Designing an antibody against the RelE toxin

How does an antibody grip a surface crowded with positive charge? Our site on RelE, the mRNA-cleaving toxin of the bacterial RelBE system, is rich in lysine and arginine, which offer both charged tips and long hydrocarbon stems. A binder must also replace the water it strips from exposed backbone.

The target sequence is: MVVQYNKKFLKDLSSLPKKDRDKIENFVFDEINQYNSSSEINKLEKLSGYQHYYKIRFGNFRIGIKLENESLTFERVLHRKEIYKLFP

The starting antibody Fv is: VH: EVQLVESGGGLVRPGRSLRLSCTVSGFTLSYFAMSWVRQAPGKGLEWISFILSGRNGGTKEYAASVKGRFTISRDDSKNIAYLQMNSLKTEDTAVYYCTRLDYGIDEDGPSYYIDVWGQGTTVTVSS VL: DIQMTQSPSSLSASVGDRVTITCRTSQDISYYLAWYQQKPGKAPKLLIFDADILHTGVPSRFSGSGSGTVFTLTISSLQPEDFAAYYCQQGAGNSITFGQGTRLEIK

Predicted structure:
């Protein structure tokens, strides 16, 4: 599985509150590497209405993901009230 | 267009069995948790069962009112979910809705809401 | 199990009125509460999820609020098509529970 990070995701991440940012950073930079395929990631939820798009929940925040052919790109991380308007 | 179409409802006598089917279209079933909700005539909504996706272990849960009598299942290759209803009672008389769940896991545990409902199929259990 | 209590159980109102329906839970469910509308003879439909997020295509006169154990659905100016039954639903843990419903009738 290939993991990539959109520039918008990194910018979004830098603006999060420290507690939420620390938890999310641990997942996206460390824990994600423990998975061999996307099917192993139980936190990964399909985004309804979009073929290649998924989300992951972290408290009040949502990580927006694009997944194609085992290429997983972290696209956005936004507050739950905002992600459904702006992502994909 | 996302659609859930229930079938298999009908009139049956108490003690008998019935199998409901839910055929889905417009989305890939294997990505989603599915659920059944019923509504007795003139009554409110009652959740019956859910089944999680394979990514989430395929876990099944049941309401106490049906546990041991009903079995939820899925065939992702056919895009069909099922509800096997055994030992039917008159109080099982209801419209049965197939539903799709938006299911998520966070640090505090799982959460669910229903984002798509089927049209319902009527089950009448009467002697 | 988490118990859900809606108030009022029934309500009469006029077109143009502002209406508030309350849902109380026996346990803290954070913001994991949804609201559904059901018209006679029809399947329910999703109005609001995660307490205050409006589902796609739902008119902006609908809004939700609350967290923890008390939640409200508000319709800011009733339209003729809003006369229906309304249900809250909790989805925390390993079960799903609905409120008993609120029937909104034309006065």
């Amino acid at each position: 599985m290939v993991v990539q990070y959109n520039k918008k995701f990194l910018k979004d991440l830098s603006s999060l509150p420290k507690k939420d940012r620390d938890k999310i950073e641990n997942f996206v930079f460390d824990e994600i590497n423990q998975y061999n395929s996307s099917s192993e990631i139980n936190k990964l939820e399909k985004l309804s209405g979009y073929q290649h798009y998924y989300k992951i929940r972290f408290g009040n925040f949502r990580i927006g993901i694009k997944l194609e052919n085992e290429s997983l790109t972290f696209e956005r991380v936004l507050h739950r009230k905002e992600i459904y308007k702006l992502f994909p | 267009e996302v659609q859930l179409v229930e079938s298999g409802g009908g009139l049956v006598r108490p003690g008998r069995s019935l199998r409901l089917s839910c055929t889905v279209s417009g989305f890939t079933l294997s990505y989603f948790a599915m659920s059944w909700v019923r509504q007795a005539p003139g009554k409110g909504l009652e959740w019956i069962s859910f089944i999680l996706s394979g990514r989430n272990g395929g876990t099944k849960e049941y309401a106490a009112s049906v546990k041991g009598r009903f079995t939820i299942s899925r065939d992702d290759s056919k895009n069909i979910a099922y509800l096997q209803m055994n030992s039917l009672k008159t109080e099982d008389t209801a419209v049965y809705y197939c539903t799709r769940l938006d299911y998520g896991i966070d640090e505090d545990g799982p959460s669910y809401y229903i984002d798509v409902w089927g049209q319902g199929t009527t089950v009448t259990v009467s002697s | 199990d988490i118990q859900m209590t809606q108030s009022p159980s029934s309500l009469s109102a006029s077109v143009g009125d502002r209406v508030t329906i309350t849902c109380r839970t026996s346990q803290d469910i954070s913001y994991y509460l949804a609201w559904y509308q059901q018209k006679p003879g029809k399947a329910p439909k999703l109005l609001i999820f995660d307490a205050d997020i409006l589902h796609t295509g739902v008119p902006s006169r609908f809004s939700g609020s609350g967290s923890g154990t008390v939640f409200t659905l508000t319709i800011s100016s009733l339209q003729p098509e809003d006369f229906a039954a309304y249900y809250c639903q909790q989805g925390a843990g390993n079960s799903i529970t609905f409120g008993q419903g609120t029937r909104l009738e034309i006065k």

All structures and effects here are computed predictions and may not reflect real binding. H: and L: mark the antibody's heavy and light chains, each numbered sequentially; unprefixed residues belong to RelE. Each mutant is compared with the baseline, the best design so far.

Problem. How does H:F32L + L:D50S affect the thermodynamic favourability of binding?

Solution. It is predicted to fall sharply, and no reliable complex emerges. In the baseline, H:Phe32 in CDR-H1 rests against Lys46, while L:Asp50 in CDR-L2 forms a salt bridge with Arg62 and a backbone hydrogen bond with Arg80. Losing either the ring or the charge could be responsible.

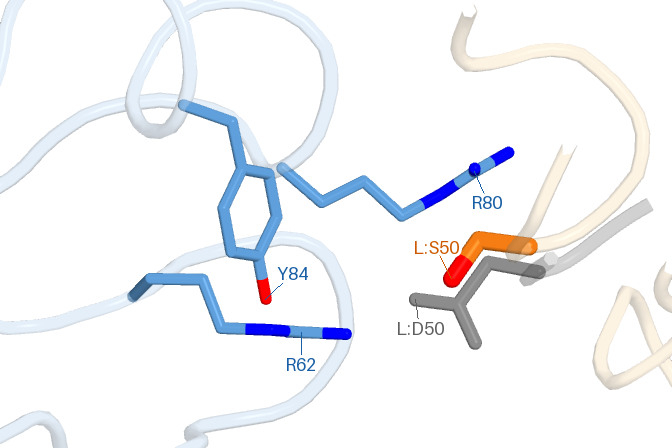
L:D50S near Arg62, Arg80 and Tyr84, with the old side chain gray, the new one orange and target residues blue. The close-ups each come from a single predicted structure, whose polar contacts are dashed; a bond that most other predictions lack is treated as absent in the text.

Problem. True or false: H:Y31D + H:I105E weakens binding.

Solution. False; predicted binding strengthens. H:Asp31 keeps the tyrosine's contact with Lys46, and H:Glu105 in CDR-H3 remains peripheral, grazing Glu45 and Arg57. H:Asp115 gains a hydrogen bond to Ser48. With no new salt bridge, general attraction to a basic surface is a plausible explanation. This becomes the baseline.

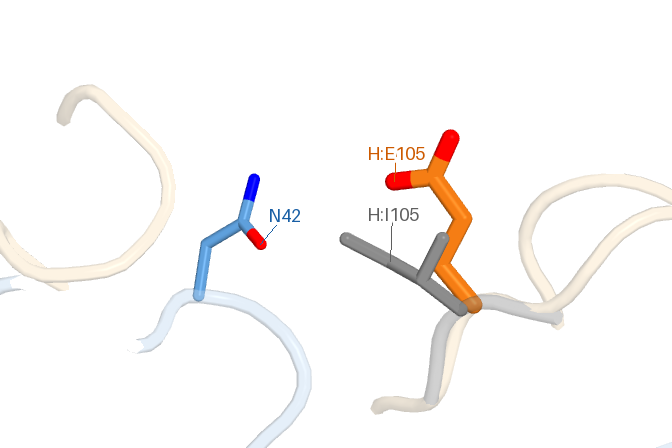
H:I105E beside Asn42.

Problem. Is H:F32Y + L:Y31D worth making?

Solution. Probably not; binding is predicted to fall. H:Tyr32 keeps Lys46 and adds contact with Ser48 and a hydrogen bond to the Gly49 backbone. L:Asp31 in CDR-L1 adds a salt bridge to Arg80. Yet H:Arg55 in CDR-H2 loses its bond to the Ile41 backbone and its packing with Asn42, which may outweigh those gains.

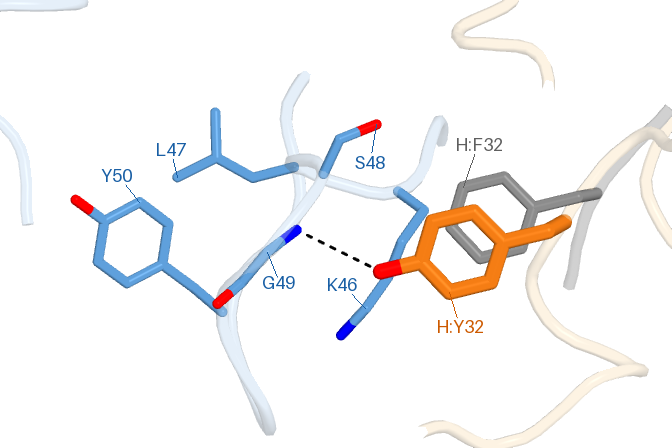
H:F32Y beside Lys46, Ser48 and Gly49.

Problem. Would you tell me whether H:D102G + L:Y31D binds more tightly or more loosely than the baseline?

Solution. Far more loosely, by prediction, with no dependable bound structure. The mutations remove CDR-H3's H:Asp102, which pairs with Lys55 and Arg57 but sits near the like-charged Glu45, and the ring lying against Arg80. We cannot separate their effects here.

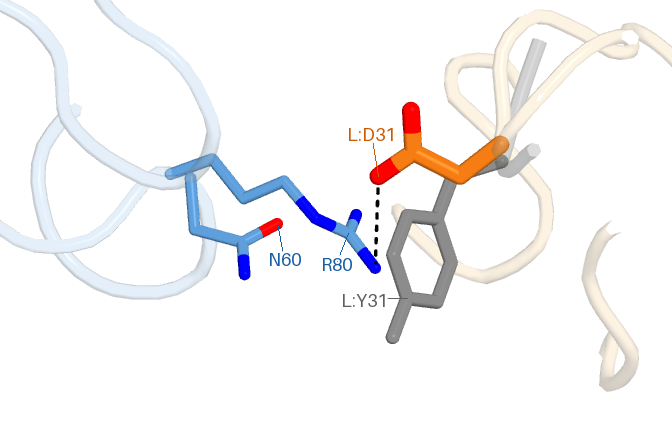
L:Y31D near Asn60 and Arg80.

Problem. Suppose we introduce H:G58E + H:Y113L. What happens to binding?

Solution. Predicted binding increases. Neither new residue holds a steady contact, and H:Tyr113 only brushes Lys55 and Arg57 beforehand. Elsewhere, H:Glu105 gains a hydrogen bond to Asn42 and H:Glu107 leans against Lys23, while the H:Asp115 bond to Ser48 and L:Ile53's contact with Arg80 lapse. The benefit may be indirect, through charge or loop shape. We carry both mutations forward.

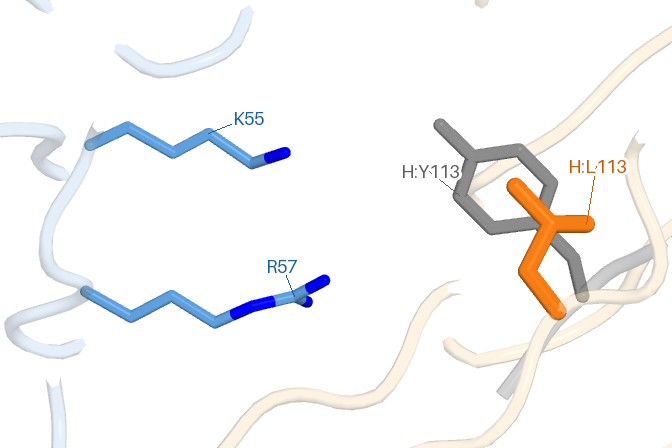
H:Y113L near Lys55 and Arg57.

Problem. On this baseline, how does H:F32Y + L:Y31D affect the favourability of binding?

Solution. It drops steeply in the prediction. Here L:Tyr31 hydrogen-bonds to Arg62 and the Gly59 backbone while lying against Arg80; aspartate offers only a salt bridge to Arg80. H:Tyr32 adds contact with Ser48, but CDR-H3 loses bonds to Asn42, Ser48 and Gly59. Aspartate is probably too short to do the tyrosine's bridging job.

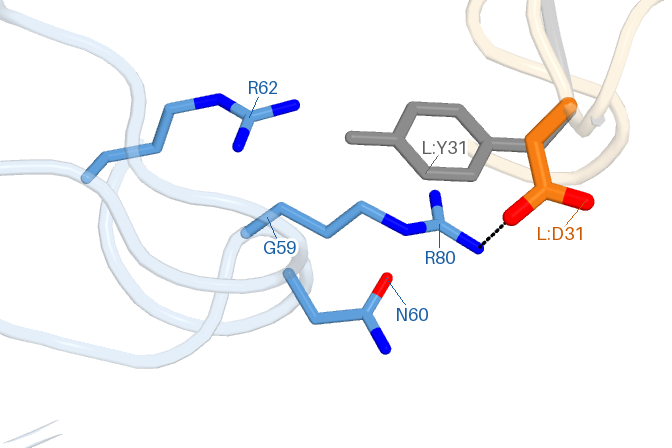
L:Y31D among Gly59, Arg62 and Arg80.

Problem. True or false: L:Y31K + L:F49L weakens binding.

Solution. True, according to the prediction. L:Lys31 still touches Arg80 but brings a like charge beside it and gives up the bonds to Gly59 and Arg62. In the framework, leucine preserves L:Phe49's contact with Tyr84. CDR-H3 also loses bonds to Asn42 and Gly59. The lysine seems the likelier cause.

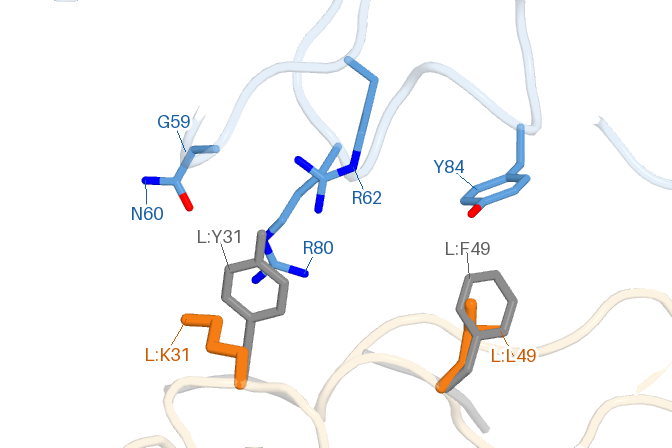
L:Y31K + L:F49L near Gly59, Arg62, Arg80 and Tyr84.

Problem. Consider H:F32Y + H:D102G + H:E107D + L:S30N. Is it worthwhile?

Solution. Probably, yes; a gain in binding is predicted. H:Tyr32 retains Lys46, the shorter H:Asp107 keeps the salt bridge to Lys23, and L:Asn30, like the serine, makes no lasting contact. H:Gly102 surrenders a salt bridge to Lys55 but removes a charge near Glu45, and L:Asp50 gains a salt bridge to Arg57.

No single mutation earns the credit. Still, H:F32Y and H:D102G have previously appeared only alongside L:Y31D, which casts suspicion on that partner. All four enter the baseline.

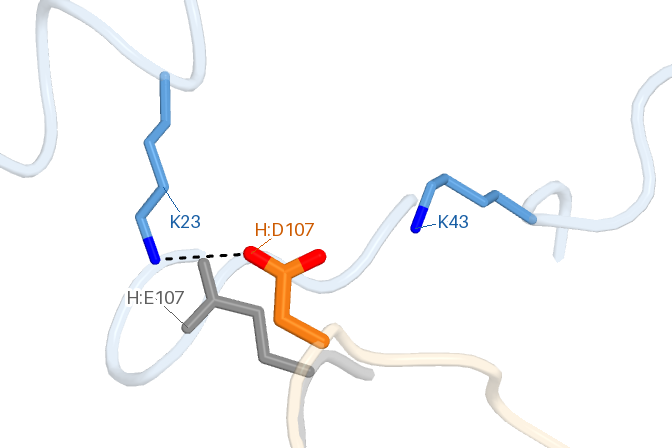
H:E107D near Lys23 and Lys43.

Problem. Does H:R55T + L:D50E bind more tightly or more loosely?

Solution. Much more loosely, the prediction says. H:Arg55 hydrogen-bonds to the backbone of Ser38 and Ile41 and nestles against Ile41, Asn42 and Leu44; threonine keeps none of this. Other heavy-chain bonds to Asn42 go too. L:Glu50 keeps Arg62, trades its Arg57 salt bridge for one with Arg80 and reaches Tyr84, apparently without compensating.

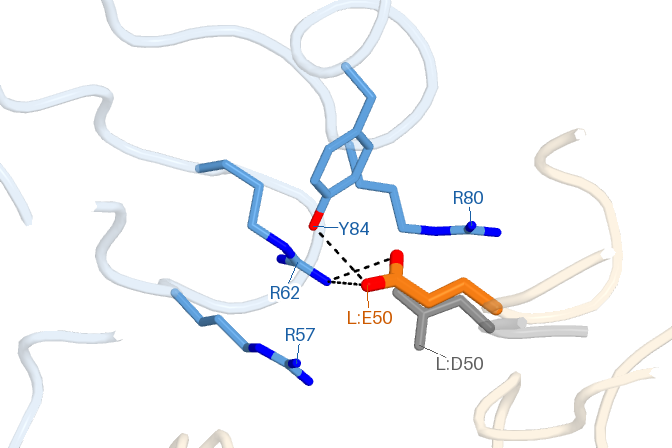
L:D50E among Arg57, Arg62, Arg80 and Tyr84.

Problem. We plan H:R55K + H:Y103F + L:Y31T + L:D52K. What happens to binding?

Solution. Predicted binding decreases greatly, and the complex cannot be modelled with confidence. Lysine keeps H:Arg55's charge but lacks its broad hydrogen-bonding head. Threonine removes L:Tyr31's ring, and L:D52K reverses a charge paired with Arg80 and Lys81. H:Tyr103 merely skims Edge residue Glu45. Several causes are plausible.

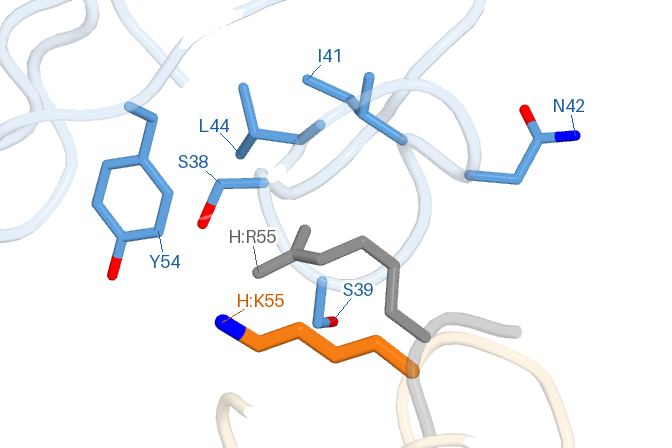
H:R55K laid onto the baseline's pose, near Ser38, Ile41, Asn42 and Leu44.

Problem. How does favourability respond to H:D106I + L:Y31K + L:F49S + L:I53F?

Solution. It is predicted to plunge, leaving no trustworthy pose. In the baseline, H:Asp106 lies against Arg57 and bonds to the Gly59 backbone, something an isoleucine side chain cannot do. L:Tyr31 is replaced again, and L:Phe49 and L:Ile53, both against Tyr84, change size together. Blame cannot be assigned.

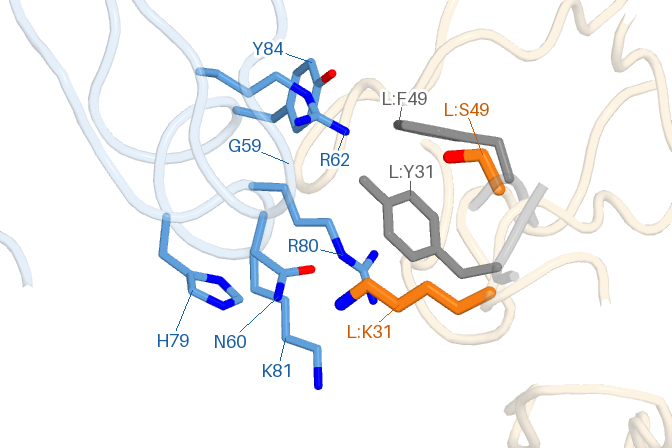
L:Y31K + L:F49S laid onto the baseline's pose, near Gly59, Arg62, Arg80 and Tyr84.

Problem. True or false: L:Y31D + L:A92S weakens binding.

Solution. True, and the predicted loss is large. Position L:92 in CDR-L3 has no steady contact before or after, so suspicion falls on L:Asp31. It pairs with Arg80 but abandons Gly59 and Arg62, while H:Asp106 and L:Asp50 lose hold of Arg57. An added salt bridge seems poor payment for that network.

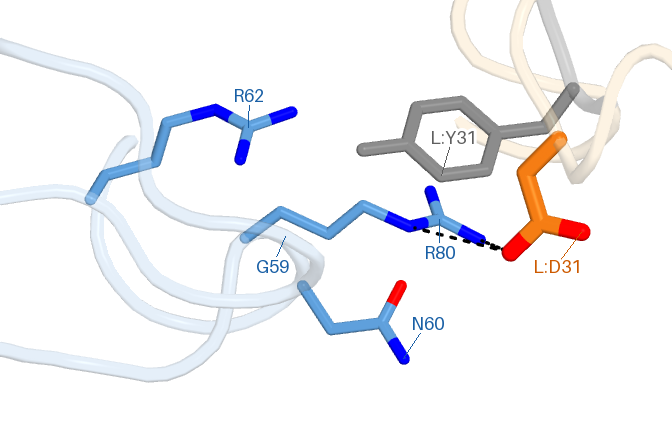
L:Y31D beside Gly59, Arg62 and Arg80.

Problem. Is H:G54K + L:Y31D worth trying?

Solution. Probably not; binding is predicted to fall heavily, with no credible complex. L:Tyr31's hydrogen-bonding ring is removed again. H:Gly54 has no lasting target contact, but lysine there adds bulk and positive charge next to H:Arg55, which might compound the loss.

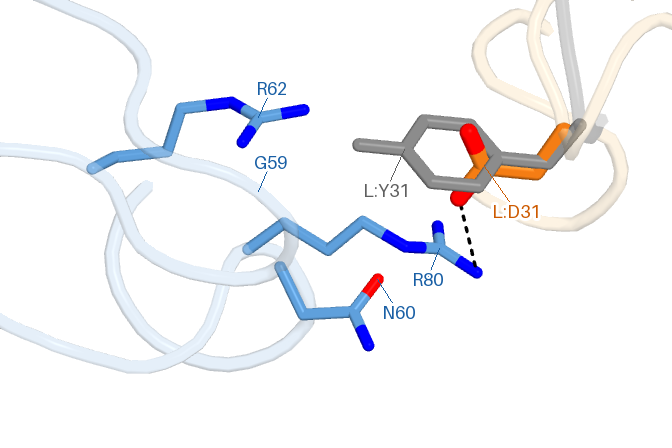
L:Y31D near Gly59, Asn60, Arg62 and Arg80.

Problem. Would H:D31Q + H:E105I + H:D107E + L:I53T bind more tightly or more loosely?

Solution. More loosely, as modelled. H:Gln31 keeps the aspartate's contact with Lys46 and hydrogen bond to Tyr54, and H:Glu107 still pairs with Lys23. However, H:Ile105 touches Asn42 without hydrogen-bonding, L:Thr53 leaves Tyr84, and H:Asp106 loses its bond to Gly59. These losses and the reduced negative charge may all contribute.

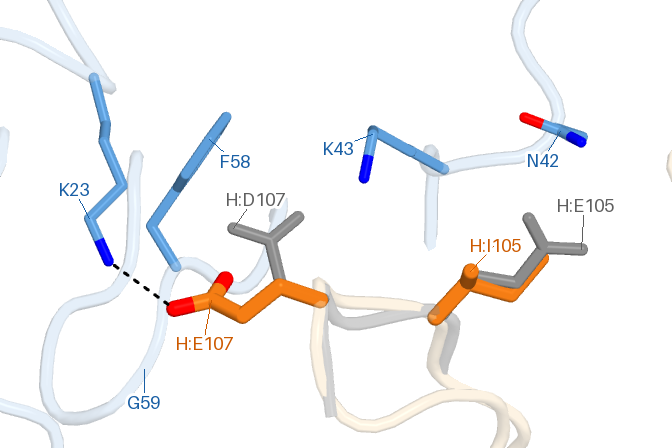
H:E105I + H:D107E near Lys23, Asn42 and Gly59.

Problem. If we introduce H:D31K + H:R55Q, what happens to binding?

Solution. A large decrease is predicted, and the bound arrangement becomes uncertain. H:Lys31 would put positive charge beside Lys46, where aspartate sits in the baseline. Glutamine is shorter than H:Arg55 and probably cannot reproduce its bonds to the Ser38 and Ile41 backbone.

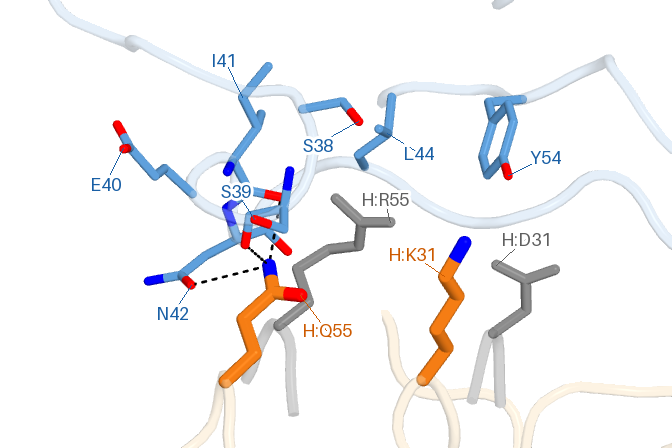
H:R55Q + H:D31K near Ser38, Ile41, Asn42 and Tyr54.

Problem. How does H:R55E + L:F49Y affect the favourability of binding?

Solution. It goes far down in the prediction, without a convincing complex. L:F49Y adds a hydroxyl to the ring against Tyr84. More tellingly, glutamate's carboxylate cannot donate hydrogen bonds to backbone carbonyls as H:Arg55 can. Even on a basic target, local chemistry probably outweighs overall charge.

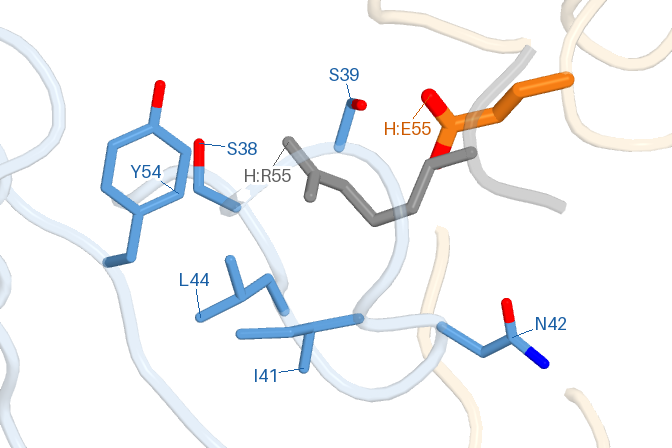
H:R55E near Ser38, Ile41, Asn42 and Leu44.

The best design overall carries H:Y31D + H:F32Y + H:G58E + H:D102G + H:I105E + H:E107D + H:Y113L + L:S30N. It is predicted to bind far better than the start, with moderate confidence in the modelled interface.

Its sequence is: VH: EVQLVESGGGLVRPGRSLRLSCTVSGFTLSDYAMSWVRQAPGKGLEWISFILSGRNGETKEYAASVKGRFTISRDDSKNIAYLQMNSLKTEDTAVYYCTRLGYGEDDDGPSYLIDVWGQGTTVTVSS VL: DIQMTQSPSSLSASVGDRVTITCRTSQDINYYLAWYQQKPGKAPKLLIFDADILHTGVPSRFSGSGSGTVFTLTISSLQPEDFAAYYCQQGAGNSITFGQGTRLEIK

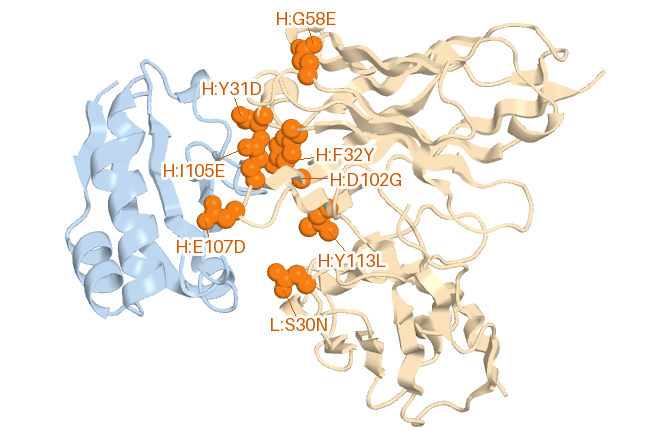
The whole final complex, with RelE pale blue, the antibody pale orange and the changed side chains as orange spheres.

So what does RelE want? The predictions favour arginine at H:55, against the backbone from Ser38 to Leu44, and tyrosine at L:31, spanning Gly59, Arg62 and Arg80. Every mutant replacing either fares worse, although none changes it alone.

Around these, they favour acidic side chains: L:Asp50 for Arg57 and Arg62, L:Asp52 for Arg80 and Lys81, H:Asp107 for Lys23, H:Asp106 by Arg57 and Gly59, H:Glu105 at Asn42, and H:Asp31 by Lys46 and Tyr54. An aromatic ring at H:32 meets Lys46, and the hydrophobic L:Phe49 and L:Ile53 cover Tyr84.

They discourage new lysines facing this basic surface, and acids that displace a well-placed hydrogen-bond donor. Negative charge appears most useful when it leaves H:Arg55 and L:Tyr31 intact.